Variants of an antibody Fv against an M15 family metallopeptidase

The target was an M15 family metallopeptidase with the sequence: MSASKAGLDPEFVKKLNRFEEALAKQDIKVVMTCGYRSLEEQNKLYAKGRTAPGSIVTNARGGYSWHNWGLAADYAFIINGKVTWNGPWDIFGKVAASCGLEWGGGWKKFKDRPHVQWTKGQTLAQMRAAKRARQ

The starting Fv, its VH and VL each numbered sequentially, was: VH: QVQLVQSGAEVKKPGSSVKVSCKASGYTFTDYDIHWVRQAPGQGLEWMGIITLDYSNTYYNQRFKGRVTITADESTSTAYMELSSLRSEDTAVYYCARNGPFHPIIAYWGQGTLVTVSS VL: DIVMTQTPLSLSVTPGQPASISCRSSQSLLDLEFNPSLHWYLQKPGQSPQLLIYKVLNQGSGVPDRFSGSGSGTDFTLKISRVEAEDVGVYYCMQSHSRLPTFGQGTKLEIK

Predicted starting complex, target first:
């Protein structure tokens, strides 16, 4: 249950490493549960519960998630050797902000406490448009 | 602003059918799924089914044994739920609901439609 | 089907006091990639249900921070740190882990 940092933006990885180190100094251990997800992987998730078996797990098609651009990561805590979402989310968010990361738990609408991202002031539409231009 | 506006209350006889409408506004209709949930008087919530508007697929709670049909008209941004072979225990408030933008959770609800089945 | 069992079914709270509502699932809601698909709704008198908490942890739009959720596996809790008069209504947990979403039976909260 540990995602690799492969596919993430190199500068974003530097911010994530500082973030994880800062948490560790406060005796808070985390694990990345999701990092980069390709457009194809995102579309497969979108299909679950729609055209593929299982429950519906996302409303985002490929290109509509910051994970598709290597600029988002989701975390859980490790407490007593076990992965858990019961943990100090307020400290998590404060540390994320101190490392230049946007914390999903601080959003006014549709919060996502496990989620951190670094959009560089861009929108998902801009990211999709830039990709189309390079193809 | 997301809005789901349902058709008005209905009184039906046992054995008949009812078709409740749910008109959506404030978003791109085909980008989101529509759920139907009912609530009998003084009772809890019961999920009835879903239509996935991107793919036009439906999935129903088997407790209704094929009595439920959910459809959508994309040109009018309206979803419909039809319940056939009505029984007195089908007396309930029927809700349509839409999921949130990034998480597939029911987040926006219609105002509800009371359907009364009486002899 | 996943059965959701809430306790208590009714509670009466003095304004300003905390409240806690438990929700237990008949099957684990653990997911490999995502925090559990366990959600909380409030239905105020005469109103449609409204989303309070989704995916265990996240307040819905406009929901104050005094509402919080916790839990994992089969045991989940909604907490209200300070109950206010506008909190009256029926609270439902709901799972969307399986293809068939199911609700708990509801917990009626009243002001004492």
């Amino acid at each position: 249950m540990s995602a690799s940092k492969a596919g993430l933006d190199p500068e974003f990885v530097k911010k994530l490493n500082r973030f994880e180190e800062a948490l560790a100094k406060q005796d808070i251990k985390v694990v990345m549960t999701c990092g980069y997800r390709s457009l194809e992987e995102q579309n497969k998730l979108y299909a679950k519960g729609r055209t593929a078996p299982g429950s519906i797990v996302t409303n985002a098609r490929g290109g509509y998630s910051w994970h598709n651009w290597g600029l988002a990561a989701d975390y859980a805590f490790i407490i007593n050797g076990k992965v858990t979402w019961n943990g100090p989310w307020d400290i998590f968010g404060k540390v994320a902000a101190s490392c230049g990361l946007e914390w999903g738990g601080g959003w006014k609408k549709f919060k996502d406490r496990p989620h951190v991202q670094w959009t560089k002031g861009q929108t998902l539409a801009q990211m999709r448009a830039a990709k189309r231009a390079r193809q | 602003q997301v809005q789901l506006v349902q058709s008005g209350a209905e009184v039906k006889k046992p054995g008949s059918s009812v078709k409740v409408s749910c008109k959506a506004s404030g978003y791109t209709f085909t980008d989101y799924d529509i759920h139907w949930v009912r609530q009998a008087p003084g009772q809890g919530l019961e999920w009835m089914g879903i239509i996935t508007l991107d793919y036009s697929n439906t999935y129903y709670n088997q407790r209704f044994k094929g009595r439920v049909t959910i459809t959508a008209d994309e040109s009018t941004s309206t979803a419909y739920m039809e319940l056939s072979s009505l029984r007195s225990e089908d007396t309930a408030v029927y809700y349509c609901a839409r999921n949130g933008p990034f998480h597939p959770i029911i987040a926006y609800w219609g105002q509800g439609t009371l359907v009364t089945v009486s002899s | 089907d996943i059965v959701m069992t809430q306790t208590p079914l009714s509670l009466s709270v003095t304004p300003g006091q905390p409240a806690s509502i438990s929700c237990r699932s008949s099957q684990s809601l653990l997911d490999l990639e995502f925090n559990p698909s366990l959600h909380w709704y409030l239905q105020k008198p005469g109103q449609s249900p409204q989303l309070l908490i989704y995916k265990v942890l996240n307040q819905g739009s406009g929901v104050p921070d005094r509402f919080s959720g916790s839990g994992s596996g089969t045991d989940f809790t909604l907490k209200i740190s300070r109950v206010e008069a506008e909190d009256v209504g029926v609270y439902y947990c709901m799972q969307s882990h399986s293809r068939l979403p199911t609700f708990g039976q509801g917990t009626k909260l009243e002001i004492k």

Every structure and effect reported here came from computational prediction, and none was measured.

1. The first step combined VH F102N in CDR-H3 with VL Y54R in the framework. The predicted grip on the target neither tightened nor loosened. VH F102 had only grazed target T58 and N59, and asparagine still grazed N59. VL Y54 had rested against target F110 and K111 and hydrogen-bonded to their backbones, whereas arginine kept only the bond to K111. The tyrosine's packing thus seemed dispensable in this pairing. The starting Fv remained the parent sequence.

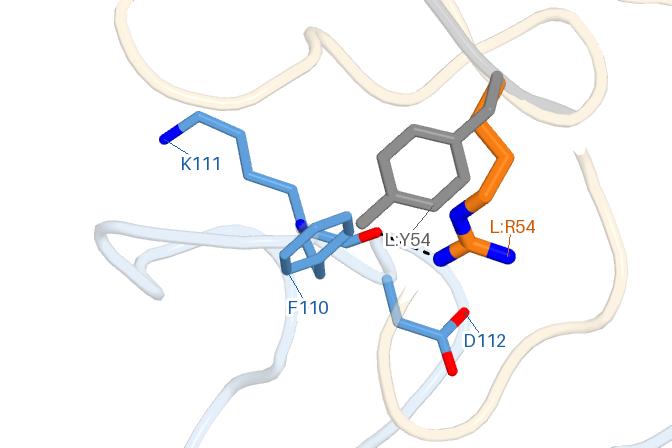
VL Y54R beside target F110, K111 and D112, with the old side chain in gray, the new one in orange and target residues in blue. These views use one predicted model apiece and draw its polar contacts as dashes; only those that persist from model to model count as bonds in the text.

2. With VH F102N alone, predicted binding held. The asparagine lightly touched target N59, W107 and F110. Elsewhere, VL S61 gained contact with target K109 and F110, and VL L32 left target M1. A ring that made so little contact was probably easy to spare. The swap was not carried forward.

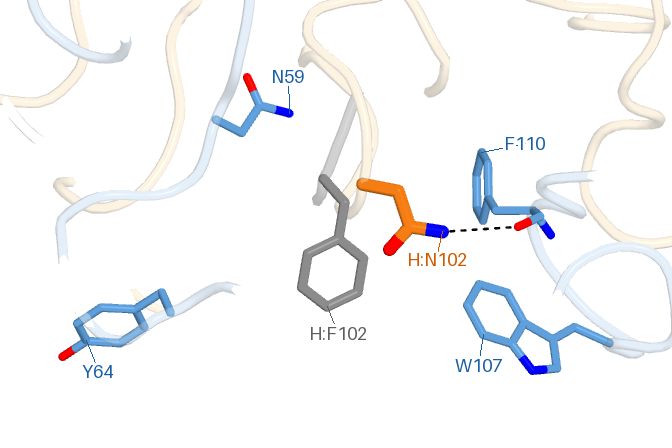
VH F102N with target N59, Y64, W107 and F110.

3. With VL N35G applied in CDR-L1, binding was predicted to be enhanced. The asparagine had lain against target W85, which glycine scarcely reached, but its neighbours found new partners: VL L32 exchanged target M1 for V83, and VL F34 gained target V57. Glycine has no side chain and allows unusual backbone angles, so it may have let the loop seat these hydrophobic residues better. This variant became the parent sequence.

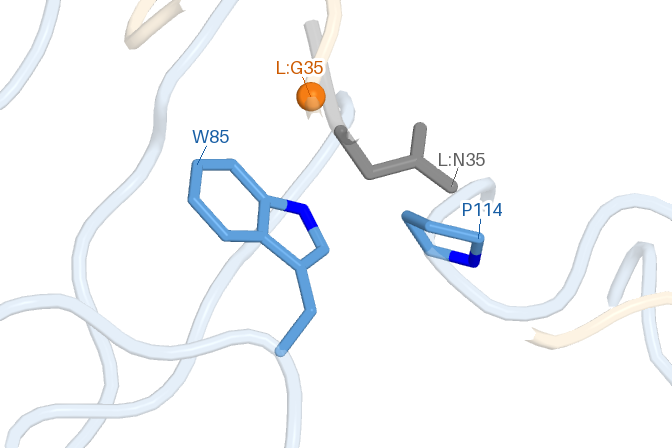
VL N35G with target W85 and P114.

4. The next step paired VH N99D in CDR-H3 with VL P36A in CDR-L1, and its computed effect was reduced target engagement. VH N99 had hydrogen-bonded to target N59, but aspartate, which is charged and lacks the amide donor, made only a glancing contact. Alanine gave up the proline's packing against target W85, and VL L32 lost target V83, perhaps because the loop was less firmly shaped. Either swap could have been responsible, and neither was kept.

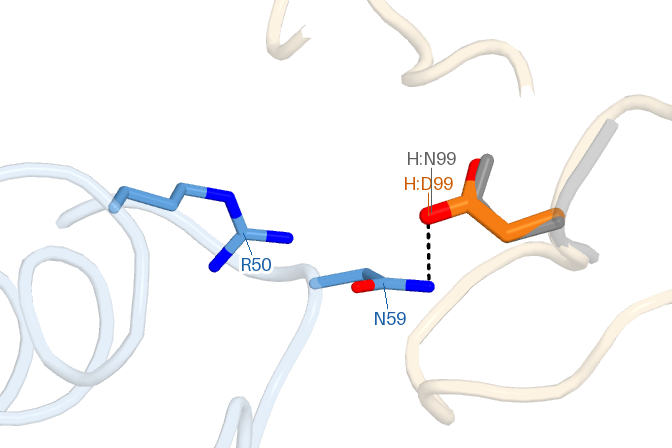
VH N99D with target R50 and N59.

5. After VL R99L in CDR-L3, predicted binding was greatly reduced. Arginine had both lain against target G54 and hydrogen-bonded to its backbone, while leucine retained only the packing. An exposed loop backbone plausibly suited a long, charged donor better than a hydrocarbon, although the lost bond alone hardly explained so large a drop. The parent sequence kept its arginine.

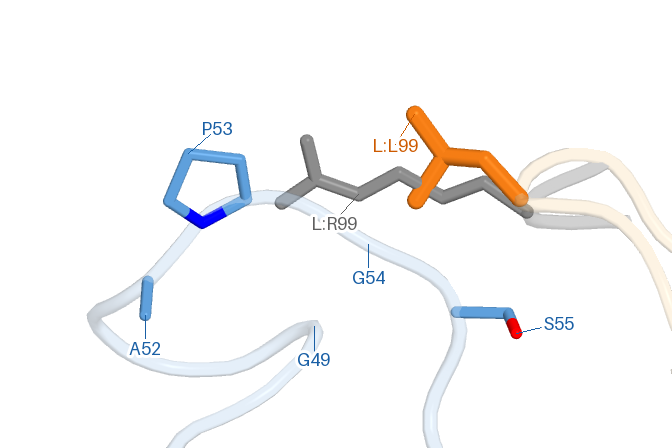
VL R99L with target G49, A52, P53, G54 and S55.

6. In the model, VH N99T in CDR-H3 together with VL L57I in CDR-L2 appeared to leave the Fv better at binding the target. Threonine, neutral and able to donate a hydrogen bond, preserved the link to target N59. Isoleucine sat against target W85, W89, R113 and P114 as leucine had, with the same bond from its backbone to R113. VL S61 gained target K109, while VL L30 lost its packing against target W85 and VL Q59 its bond to target R113. The β-branched side chains may have steadied their loops, but the contacts did not explain the gain or assign it to either swap. Both entered the parent sequence.

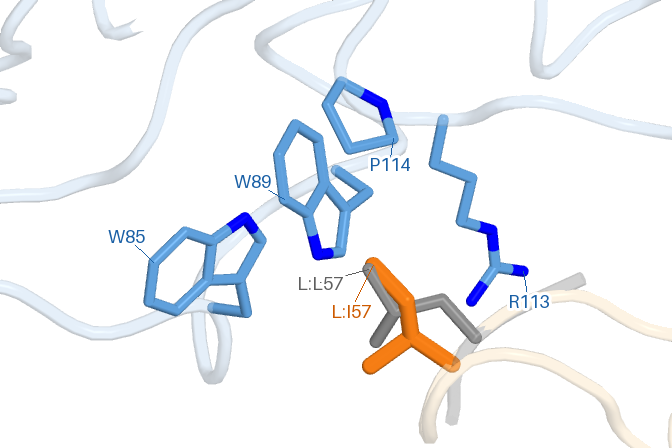
VL L57I with target W85, W89, R113 and P114.

7. The variant carrying VH P101H in CDR-H3 and VL S98E in CDR-L3 had a modelled grip no tighter or looser than that of the parent sequence. Histidine traded the proline's contact with target F110 for a bond from its own backbone to target N59. Glutamate, like serine, merely skimmed target S55. VL R99 gained target G49, and VH H103 lost its hydrogen bond to target D112. Gains and losses may have cancelled, and the pair was set aside.

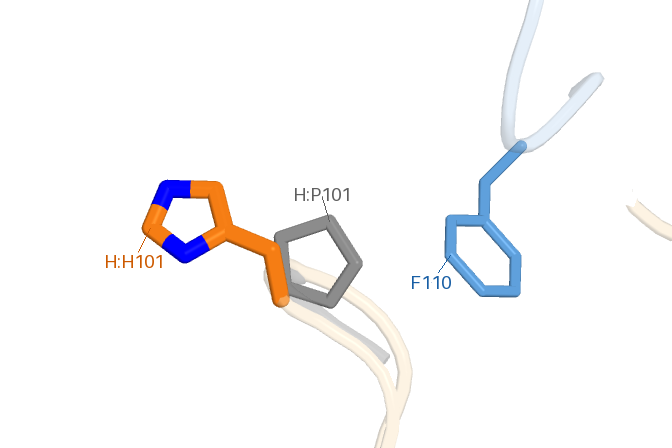
VH P101H with target F110.

8. With VH Y55P in CDR-H2 and VL S98R in CDR-L3, computed binding held steady. Tyrosine had covered target Y46, R50 and T51, of which proline reached only T51. VH N57 now leaned on target R50, and VH D54 bonded to target Y46 through its backbone in place of its earlier side-chain bond and packing. These adjustments may have offset the missing ring. VL R98 stayed at the fringe of target S55. Neither swap was retained.

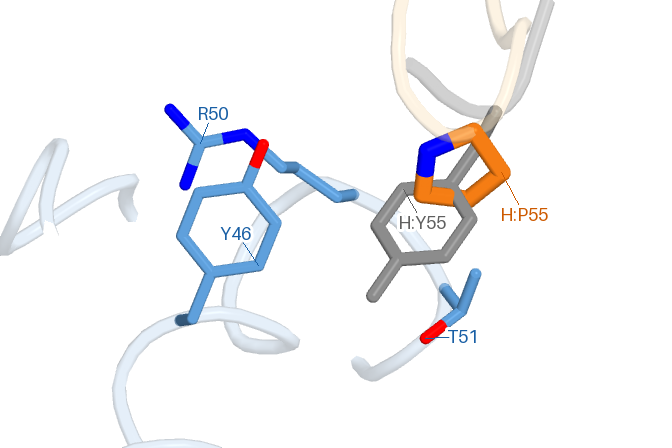
VH Y55P with target Y46, R50 and T51.

9. With VL L30F and VL L32F applied in CDR-L1, binding was expected to be enhanced. VL L30 had only brushed target W85, whereas phenylalanine settled against V83 and W85. At VL position 32, contact spread from target V83 to include M1, V31 and T33. The larger rings probably covered this mostly nonpolar patch, built around the target's strands, more fully than leucines could. Their separate contributions were not tested, and both joined the parent sequence.

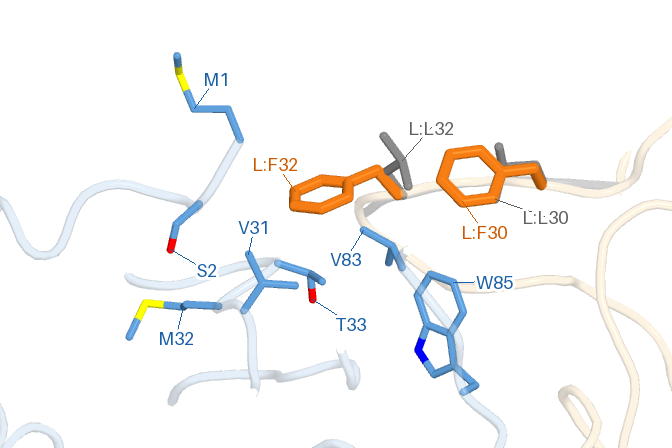
VL L30F and VL L32F with target M1, V31, T33, V83 and W85.

10. VH I50N in CDR-H2 left predicted target engagement comparable to that of the parent sequence. Isoleucine and asparagine each made only marginal contact with target I56, which suggested that polarity mattered little this far out. The swap was not adopted.

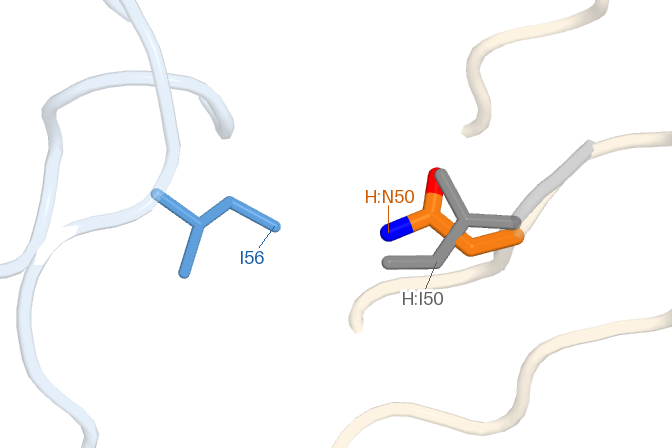
VH I50N with target I56.

11. After VH Y55A and VH N57T, both in CDR-H2, binding was unchanged as far as the prediction could tell. Alanine lost the tyrosine's packing and only grazed target R50 and T51. Threonine kept the asparagine's hydrogen bond to the backbone of target R50 and also nestled against that residue. VL R99 regained a bond to the backbone of target G54 that had lapsed in the parent sequence. As in step 8, the VH Y55 ring seemed replaceable, at least when a neighbour took up contact with target R50. The parent sequence stood.

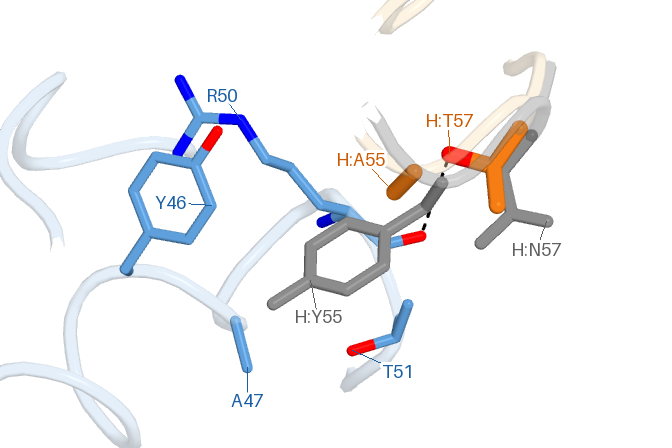
VH Y55A and VH N57T with target Y46, A47, R50 and T51.

12. As modelled, VL S61Y in CDR-L2 with VL S98E in CDR-L3 appeared to leave the Fv no better or worse at binding. Tyrosine extended the serine's contact with target K109 to K108, but VL Q59 lost target K111. Contact with flexible lysines may have offered little in any case. Glutamate again hardly engaged target S55, and neither swap was kept.

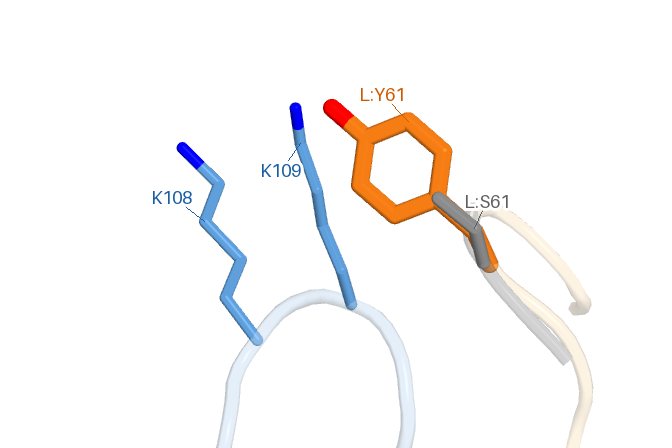
VL S61Y with target K108 and K109.

13. With VH D33Y in CDR-H1 and VL I57Q in CDR-L2, the predicted grip loosened sharply. Tyrosine hydrogen-bonded to target Y46 and R50 and lay against R50 and I56, but the aspartate's salt bridge to R50 was gone. Glutamine kept contact with target W89 and R113 and added hydrogen bonds to them, yet lost P114. In CDR-H3, VH F102 gained target F110, while VH T99, F102 and H103 all lost their bonds to target N59. The new polar contacts apparently could not make up for the lost charge pair, the reduced nonpolar fit or the disturbed loop, though the two swaps could not be judged separately. Both were discarded.

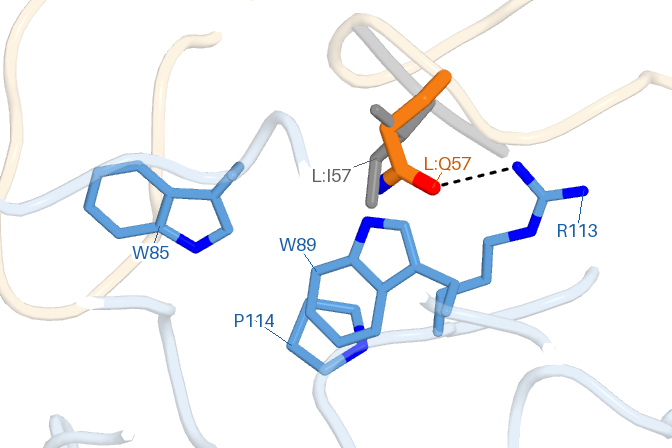
VL I57Q with target W85, W89, R113 and P114.

14. Predicted binding with VH F102L in CDR-H3 held. A main-chain hydrogen bond with target N59 gave way to packing against target W107. Together with step 2, this suggested that the position did not need an aromatic side chain. The parent sequence was left as it was.

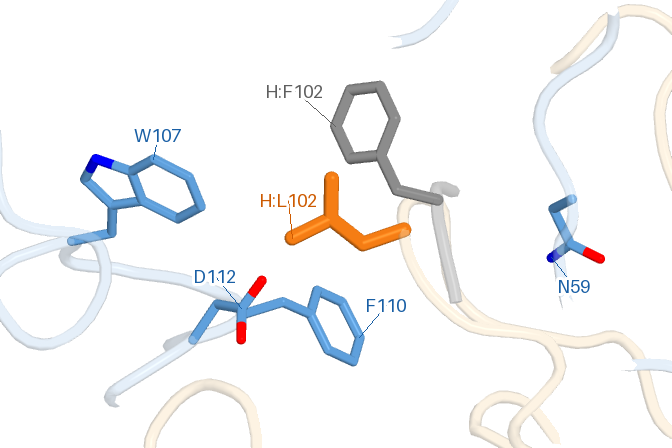
VH F102L with target N59, W107, F110 and D112.

The best design of the series was the variant from step 9, which carried VH N99T and VL L30F, L32F, N35G and L57I. It was predicted to bind far better than the starting Fv, and its interface was modelled with confidence.

Its sequence was: VH: QVQLVQSGAEVKKPGSSVKVSCKASGYTFTDYDIHWVRQAPGQGLEWMGIITLDYSNTYYNQRFKGRVTITADESTSTAYMELSSLRSEDTAVYYCARTGPFHPIIAYWGQGTLVTVSS VL: DIVMTQTPLSLSVTPGQPASISCRSSQSLFDFEFGPSLHWYLQKPGQSPQLLIYKVINQGSGVPDRFSGSGSGTDFTLKISRVEAEDVGVYYCMQSHSRLPTFGQGTKLEIK

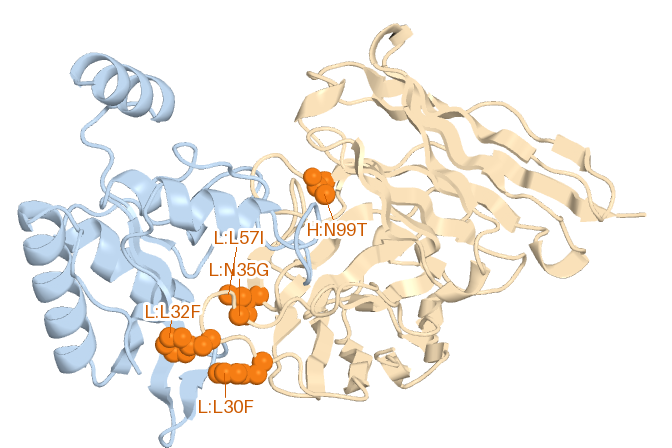
The whole final complex, with the target in pale blue, the Fv in pale orange and the side chains that differ from the start as orange spheres.

Taken together, the predictions favored a binder that met this target with hydrophobic side chains from CDR-L1 and CDR-L2 and polar anchors from VH and CDR-L3. The preferred CDR-L1 had phenylalanines at VL 30 and 32 over target V31, V83 and W85, with glycine at VL 35 and proline retained at VL 36. A branched aliphatic residue at VL 57 faced target W89, R113 and P114. Among the polar positions, VH D33 paired with target R50, a neutral hydrogen-bonding residue at VH 99 joined the CDR-H3 backbone in holding target N59, and VL R99 lay against target G54.

The clearest thing to avoid was leucine in place of VL R99. The predictions also disfavored aspartate at VH 99 combined with alanine at VL 36, and, more strongly, tyrosine at VH 33 combined with glutamine at VL 57. The swaps tried at VH 50, 55, 57, 101 and 102 and at VL 54, 61 and 98, mostly in pairs, made little difference. Predicted binding was best served by fuller coverage of the target's nonpolar patch with the polar anchors left intact.